# Nanobody substitutions against a DUF2442 domain-containing protein

The target is a DUF2442 domain-containing protein from Eubacteriales, possibly one domain of it: MFYKVKEVQPLPAYHLLIRFVTGEYKQYHVAPLFEKWDIFKTLSSVKGLFEQVKVDAGGYGISWNDDIDLSCNELWENGTPIEPATADDLRTMQAACEEYAQSETVNHNGIN

The starting nanobody (VHH) is: EVQLVESGGGLVQAGGSLRLSCVASGIDLSDSLVAWYRQPPGNERDWVATIYDDKTYYADSVKGRFTVSRDNAKNTLYLQMNSLEPEDTATYYCWDLDNNIWGQGTLVTVSS

In silico complex, binder last:
Amino acid sequence: MFYKVKEVQPLPAYHLLIRFVTGEYKQYHVAPLFEKWDIFKTLSSVKGLFEQVKVDAGGYGISWNDDIDLSCNELWENGTPIEPATADDLRTMQAACEEYAQSETVNHNGIN
Amino acid sequence: EVQLVESGGGLVQAGGSLRLSCVASGIDLSDSLVAWYRQPPGNERDWVATIYDDKTYYADSVKGRFTVSRDNAKNTLYLQMNSLEPEDTATYYCWDLDNNIWGQGTLVTVSS
Repeated sequence: MFYKVKEVQPLPAYHLLIRFVTGEYKQYHVAPLFEKWDIFKTLSSVKGLFEQVKVDAGGYGISWNDDIDLSCNELWENGTPIEPATADDLRTMQAACEEYAQSETVNHNGIN
Repeated sequence: EVQLVESGGGLVQAGGSLRLSCVASGIDLSDSLVAWYRQPPGNERDWVATIYDDKTYYADSVKGRFTVSRDNAKNTLYLQMNSLEPEDTATYYCWDLDNNIWGQGTLVTVSS
């Protein structure tokens, strides 16, 4: 059984919001994979790469590039379920975090 | 058992300050994406601030007035709220995204 992905959205700190074709939402934390698989460390060392994630054709997974991907079933089995209202909160947070980073060239609260 | 417990809410006059605390047990907040949300009476829950590692992010409505911080030795998340306005009246929740755990909330009422 393939739990196909409909949408993927990058969140702060290497988290993902996943919407499945069946309507369920899950979050998936990618950073723990950095200690398991060296190739995933590229997501933290290459600026902007994490945010380039896209859903694979047919929804069978997600990819950042030809070398770094996750299957739809990995996201389903190991993601944390979240409610639709909480997913909306996460989208708002992500949009604000991106806008904040772009607008804050010198700010002691949000720059690392 | 994993638990988040907020405290520090209360009644304060406009222009005043409050510091909220969120004490965690059963999990280590130092490696989690942790956030403050608030729910104004009769309204949907809104994102307020997020912290992960040393990076902090704020909703536009609270930038410059609120500061999120963490004390790893006490496994505690803080929200320092300054220049409070009546529009800040809400129940404030802390949230650990990694475990999808919410606290019970602490009520903040800002009077004119």

The target site combines strand residues (Leu11, Pro12, His15, Gln27, His29), loop residues (Ala13, Tyr14, Thr80, Ile82) and a helical surface from Thr86 to Tyr100. Numbering is sequential along each chain and follows no antibody scheme.

All structures and outcomes here are computed, and none is measured in an assay. Each variant is built on and compared with the incumbent, the best design so far. Substitutions are always in the binder.

## 1. p.Asn100Ala

Binder Asn100, in CDR3, packs against target Thr80 and Ile82 and hydrogen-bonds to the Pro81 backbone. What does alanine do here?

Prediction: A gain, and the variant becomes the incumbent. Ala100 only grazes target Gln27, Thr80 and Ile82. Binder Thr50 and Leu97 lose some packing, but framework Trp102 now hydrogen-bonds to target Thr86 and packs against it and Asp89, which may outweigh the losses.

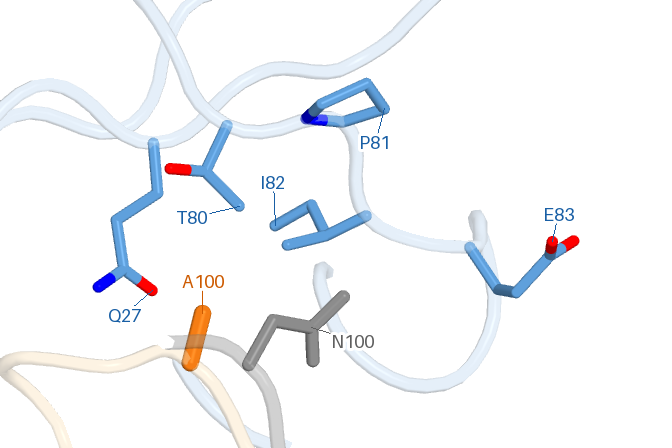
The p.Asn100Ala substitution near target Thr80, Pro81 and Ile82, with the old side chain gray, the new one orange and target residues blue. In every panel, a dashed line is a polar contact in that particular model; the description keeps to bonds found in a majority of the models.

## 2. p.Leu33Met, p.Leu97Arg and p.Asp98Ser

Binder Leu33, in CDR1, touches target Pro12 and Met93. In CDR3, Leu97 packs against target His15 and makes a backbone hydrogen bond to Gln27, while Asp98 hydrogen-bonds to His15. How does replacing all three fare?

Prediction: A large loss, with no reliable docking. Arginine's charge may suit this partly nonpolar patch poorly, but the substitutions cannot be judged separately.

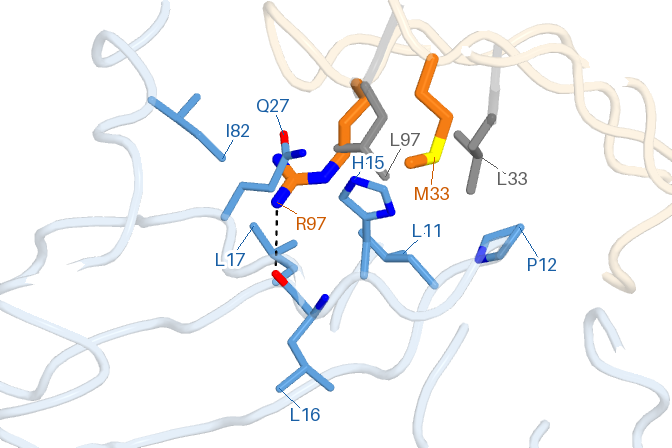
The p.Leu97Arg and p.Leu33Met substitutions near target Pro12, His15 and Gln27.

## 3. p.Asp98Asn

Binder Asp98 hydrogen-bonds to target His15. What happens when its carboxylate becomes a neutral amide?

Prediction: The substitution is expected to hurt badly, and no convincing complex forms. Asparagine can also hydrogen-bond, so the contacts leave this unexplained; the charge may matter while Leu97 is its neighbor.

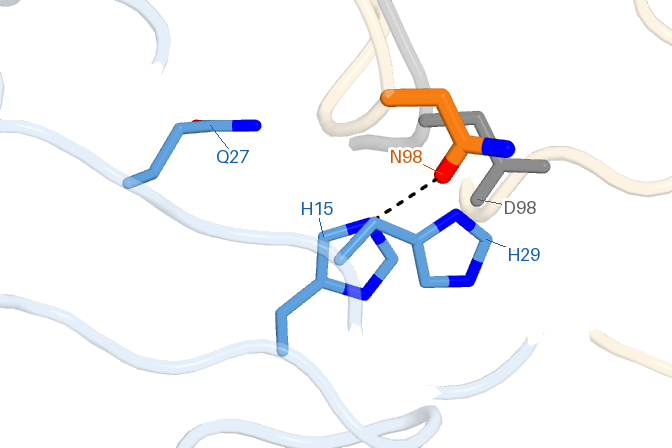
The p.Asp98Asn substitution beside target His15, Gln27 and His29.

## 4. p.Leu97Lys

Binder Leu97 rests on target His15, its backbone bonded to Gln27. How does lysine compare?

Prediction: Predicted binding is much weaker, and the binder's placement is uncertain. Burying a charge near target Leu11 and Leu90 is probably costly, consistent with the arginine variant.

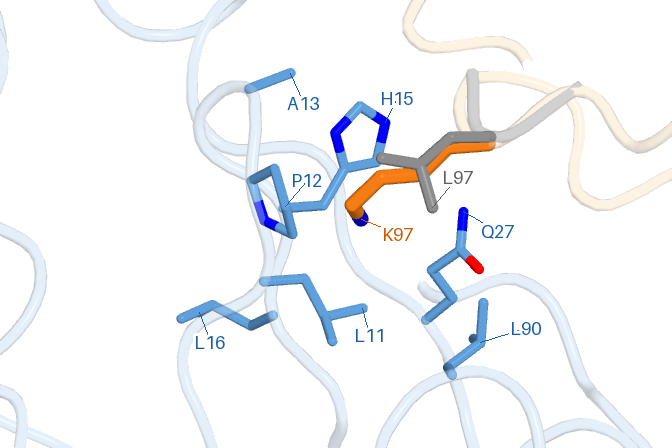
The p.Leu97Lys variant laid onto the earlier design's pose, near target Leu11, His15 and Leu90.

## 5. p.Leu33Ala

Binder Leu33 lies against target Pro12 and Met93. What follows from shortening it?

Prediction: The change is computed to be strongly unfavorable, leaving no trustworthy binding geometry. In this background, leucine may supply nonpolar packing that a methyl group cannot.

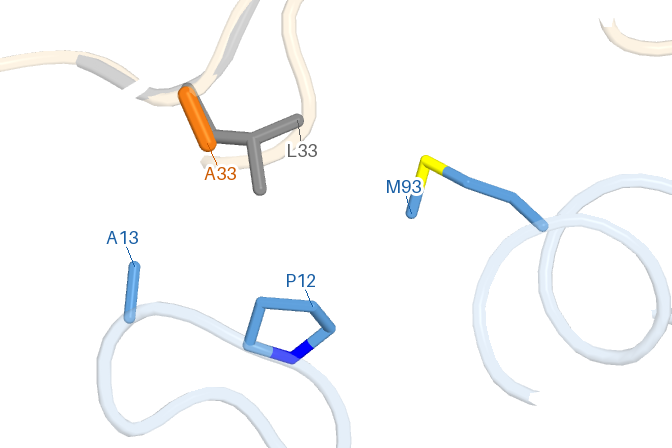
The p.Leu33Ala variant laid onto the earlier design's pose, near target Pro12, Ala13 and Met93.

## 6. p.Tyr58Ser and p.Asp98Asn

Binder Tyr58, in CDR2, packs against target Tyr100, and binder Asp98 bonds to target His15. What do serine and asparagine do together?

Prediction: The predicted effect is strongly negative, without a dependable pose. Since p.Asp98Asn does this alone, the result says little about Ser58.

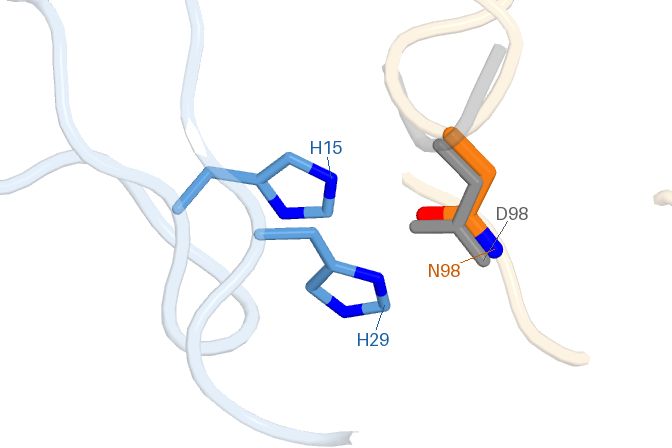
The p.Asp98Asn substitution beside target His15 and His29.

## 7. p.Tyr52Asp

Binder Tyr52, in CDR2, covers target Ala13. How does a short acidic side chain fare there?

Prediction: A large loss, with docking unresolved. Aspartate probably gives up the ring's packing and gets nothing for its charge from alanine's methyl group.

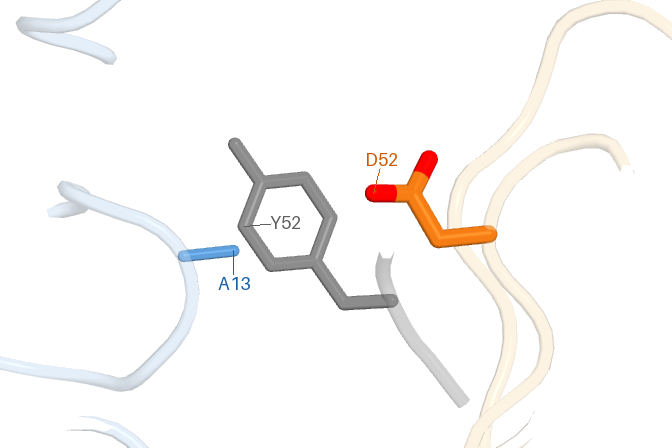
The p.Tyr52Asp substitution next to target Ala13.

## 8. p.Asp28Thr, p.Asp98Asn and p.Ala100Asn

Binder Asp28, in CDR1, has no consistent target contact. Asp98 bonds to target His15, and Ala100 grazes target Gln27, Thr80 and Ile82. What is the combined effect?

Prediction: Predicted binding is far weaker, and no credible complex emerges. Both p.Asp98Asn and the return to Asn100 undo features that earlier comparisons favor; Thr28's part is unknown.

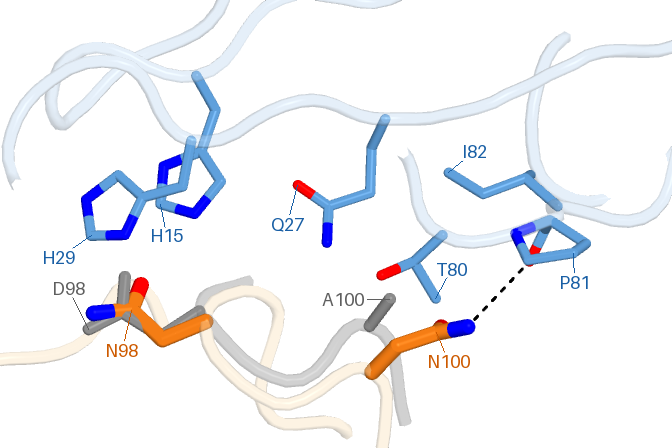
The p.Asp98Asn and p.Ala100Asn substitutions near target His15, His29, Thr80 and Ile82.

## 9. p.Leu97Met and p.Asp98Asn

Binder Leu97 and Asp98 both contact target His15, and the Leu97 backbone bonds to Gln27. What happens when both change?

Prediction: A large gain, making this the incumbent. Met97 keeps the Gln27 bond and packs against target Leu11, His15 and Met93, while Asn98 retains the His15 hydrogen bond. Binder Leu33 adds contact with target Ala13, and Ala100 with Thr80.

Only Met97 separates this from variant 3, so its flexible, uncharged side chain plausibly fills the pocket better. Methionine is not tested alone, leaving Asn98's contribution open.

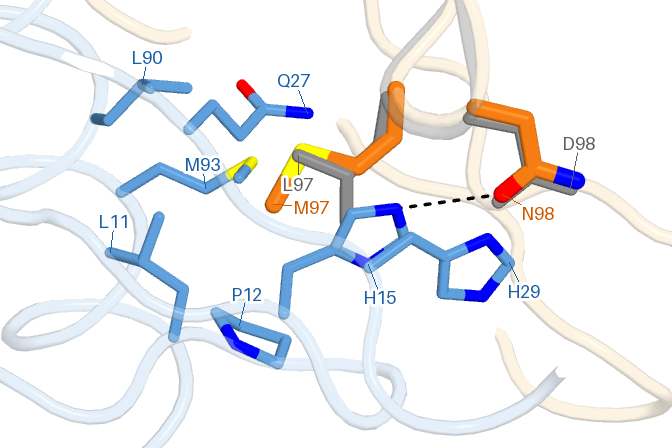
The p.Leu97Met and p.Asp98Asn substitutions among target Leu11, His15, Gln27 and Met93.

## 10. p.Tyr57Arg and p.Asn98Asp

Binder Tyr57, in CDR2, packs against target Cys97 and Tyr100, and binder Asn98 bonds to target His15. What does charging both positions do?

Prediction: The pair is computed to be highly unfavorable, with no reliable pose. Aspartate serves at position 98 in earlier incumbents, which casts suspicion on losing the Tyr57 ring, though Asp98 might also pair poorly with Met97.

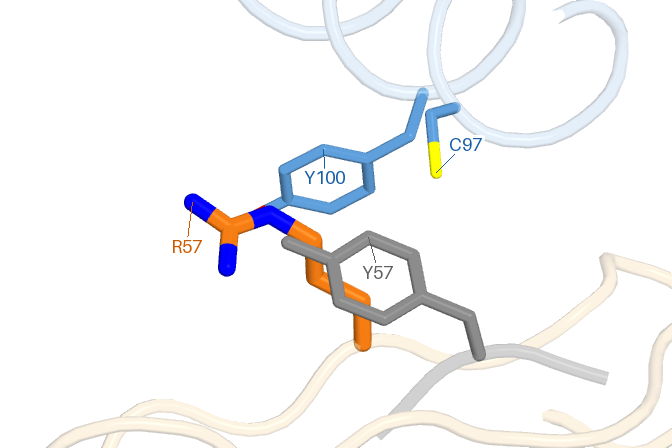
The p.Tyr57Arg substitution near target Cys97 and Tyr100.

## 11. p.Leu33Ala

Binder Leu33 now touches target Pro12, Ala13 and Met93. How does alanine fare in this background?

Prediction: It is expected to hurt greatly. The complex still forms, but Ala33 merely brushes target Ala13, so lost packing is a plausible cause in this setting.

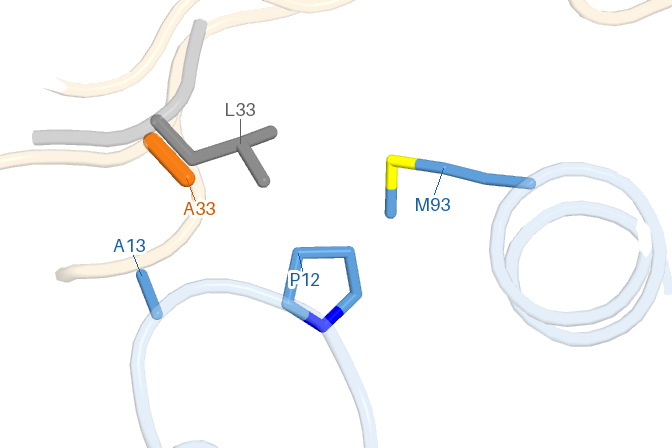
The p.Leu33Ala substitution beside target Pro12, Ala13 and Met93.

## 12. p.Leu33Ala, p.Tyr58Thr and p.Asn99Gly

Binder Leu33 contacts target Pro12, Ala13 and Met93, and binder Tyr58 contacts target Tyr100. Asn99, in CDR3, has no regular partner. What does shrinking all three do?

Prediction: The predicted effect is positive, and this variant becomes the incumbent. Ala33 grazes target Pro12 and Ala13, neither Thr58 nor Gly99 makes a lasting contact, and binder Met97 gains packing against target Pro12.

Comparison with variant 11 shows that Thr58, Gly99 or both more than offset the cost of Ala33. Glycine might let CDR3 settle differently, but the contacts do not fully explain the reversal.

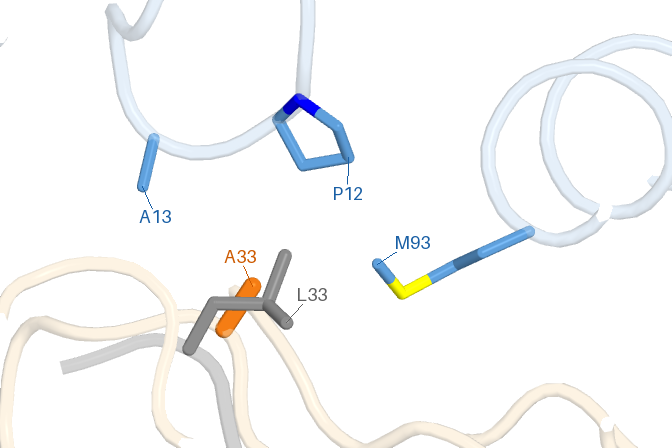
The p.Leu33Ala substitution near target Pro12, Ala13 and Met93.

## 13. p.Tyr57Asp

Binder Tyr57 lies against target Cys97 and Tyr100. What does aspartate do on this helical surface?

Prediction: Predicted binding is weaker. The pose shifts, and Asp57 only skims target Ala96 and Cys97. Binder Trp47 picks up target Thr92 and Thr50 picks up Cys97, but binder Met97 loses target Leu90. A small charged group probably cannot replace the ring's broad packing.

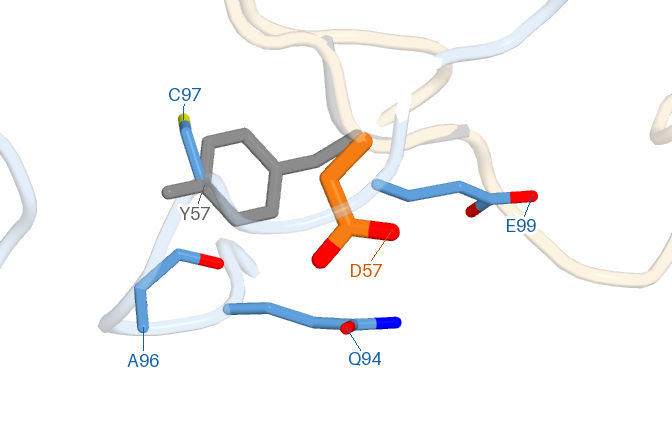
The p.Tyr57Asp substitution near target Ala96, Cys97 and Glu99, with the old binder laid onto the new pose.

## 14. p.Thr50Met and p.Thr56Phe

In CDR2, binder Thr50 packs against target Met93, and Thr56 lightly touches target Tyr100. How do larger, nonpolar side chains compare?

Prediction: A large loss, and the binder cannot be placed with confidence. Crowding is possible, but neither substitution is isolated.

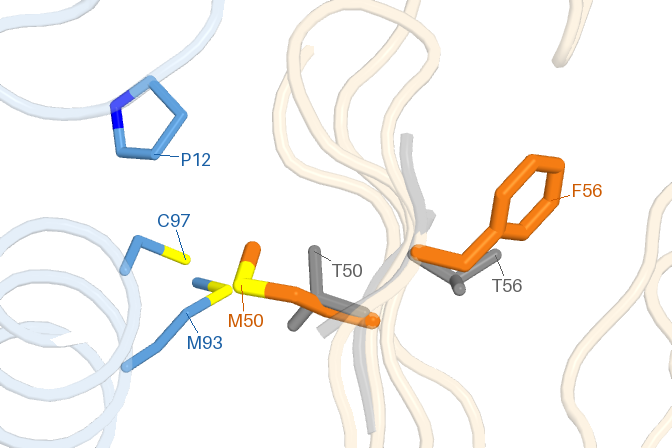
The p.Thr56Phe and p.Thr50Met variant laid onto the earlier design's pose, near target Pro12, Met93 and Cys97.

## 15. p.Tyr52Leu, p.Tyr57Leu and p.Asn98Phe

Binder Tyr52 covers target Pro12 and Ala13, and Tyr57 covers target Cys97 and Tyr100. Binder Asn98 bonds to target His15 and packs against His29. What do nonpolar replacements do?

Prediction: They are computed to be very unfavorable, yielding no convincing pose. Leucine lacks tyrosine's flat face, and phenylalanine cannot make the His15 hydrogen bond; any of the three could be responsible.

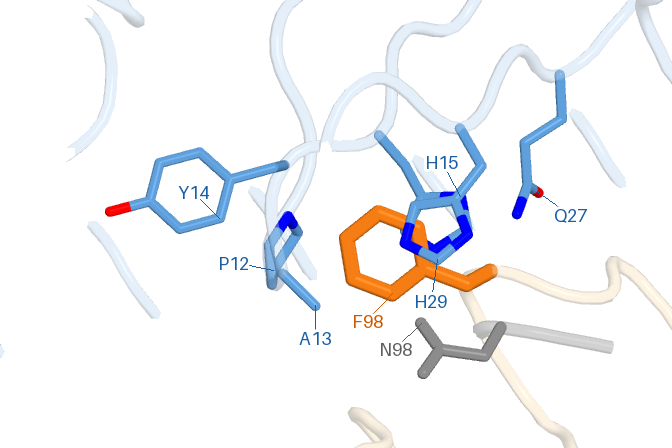
The p.Asn98Phe substitution near target His15, Gln27 and His29, with the variant laid onto the earlier design's pose.

## 16. p.Thr50Val and p.Met97Trp

Binder Thr50 touches target Met93. Binder Met97 packs against target Leu11, Pro12, His15, Leu90 and Met93, its backbone bonded to Gln27. How do valine and tryptophan fare?

Prediction: Predicted binding is much weaker. Trp97 keeps those contacts and adds a backbone hydrogen bond to target His15. However, Val50 only grazes target Met93 and Cys97, and binder Trp102 loses target Asp89. The rigid ring may strain the fit, or valine may loosen it; the contacts do not decide.

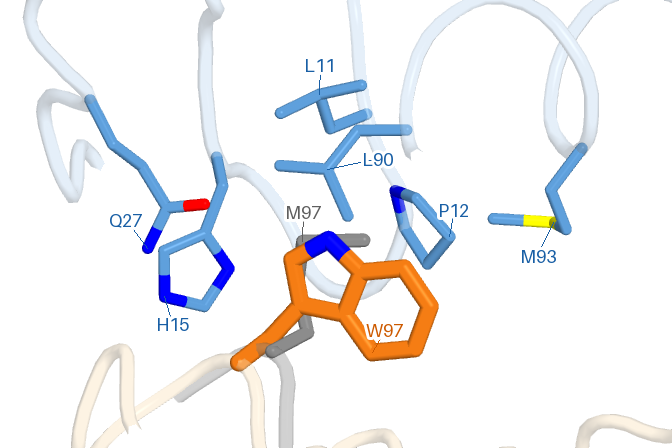
The p.Met97Trp substitution among target Leu11, Pro12, His15, Leu90 and Met93.

## The resulting design and the target's preferences

Variant 12 is the best overall, with a confidently modelled interface and predicted binding much stronger than at the start. It carries p.Leu33Ala, p.Tyr58Thr, p.Leu97Met, p.Asp98Asn, p.Asn99Gly and p.Asn100Ala.

Its sequence is: EVQLVESGGGLVQAGGSLRLSCVASGIDLSDSAVAWYRQPPGNERDWVATIYDDKTYTADSVKGRFTVSRDNAKNTLYLQMNSLEPEDTATYYCWDMNGAIWGQGTLVTVSS

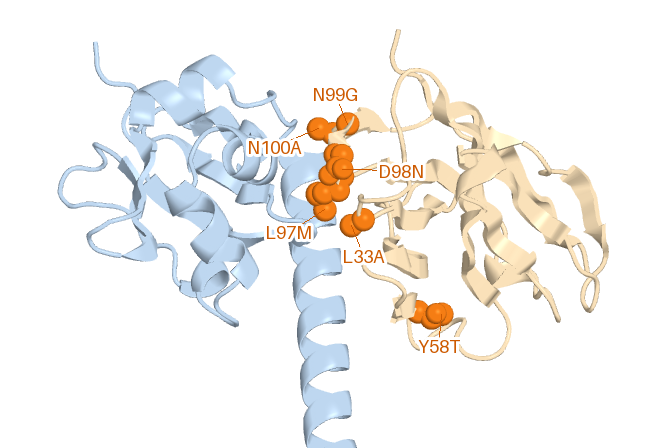
The whole final complex, with the target pale blue, the binder pale orange and side chains that differ from the start as orange spheres.

The predictions favor a flexible, nonpolar methionine at binder position 97, filling the pocket of target Leu11, Pro12, His15, Leu90 and Met93 while its backbone bonds to Gln27. Position 98 suits a small hydrogen-bonding partner for target His15: asparagine beside Met97, aspartate beside Leu97. Alanine is preferred to asparagine at 100.

They also favor keeping binder Tyr52 over target Pro12 and Ala13, Tyr57 over target Cys97 and Tyr100, and Thr50 against target Met93. Other contacts persist but go untested: binder Tyr37 and Arg45 engage target Asp89, the latter through a salt bridge, while Trp47, Trp95 and Trp102 line the helical surface.

The predictions argue against charge at binder positions 52, 57 and 97 and, less conclusively, against extra bulk at 50, 56 and 98 or tryptophan at 97. They also disfavor shortening Leu33 alone, since alanine there is favored only in company with Thr58 and Gly99.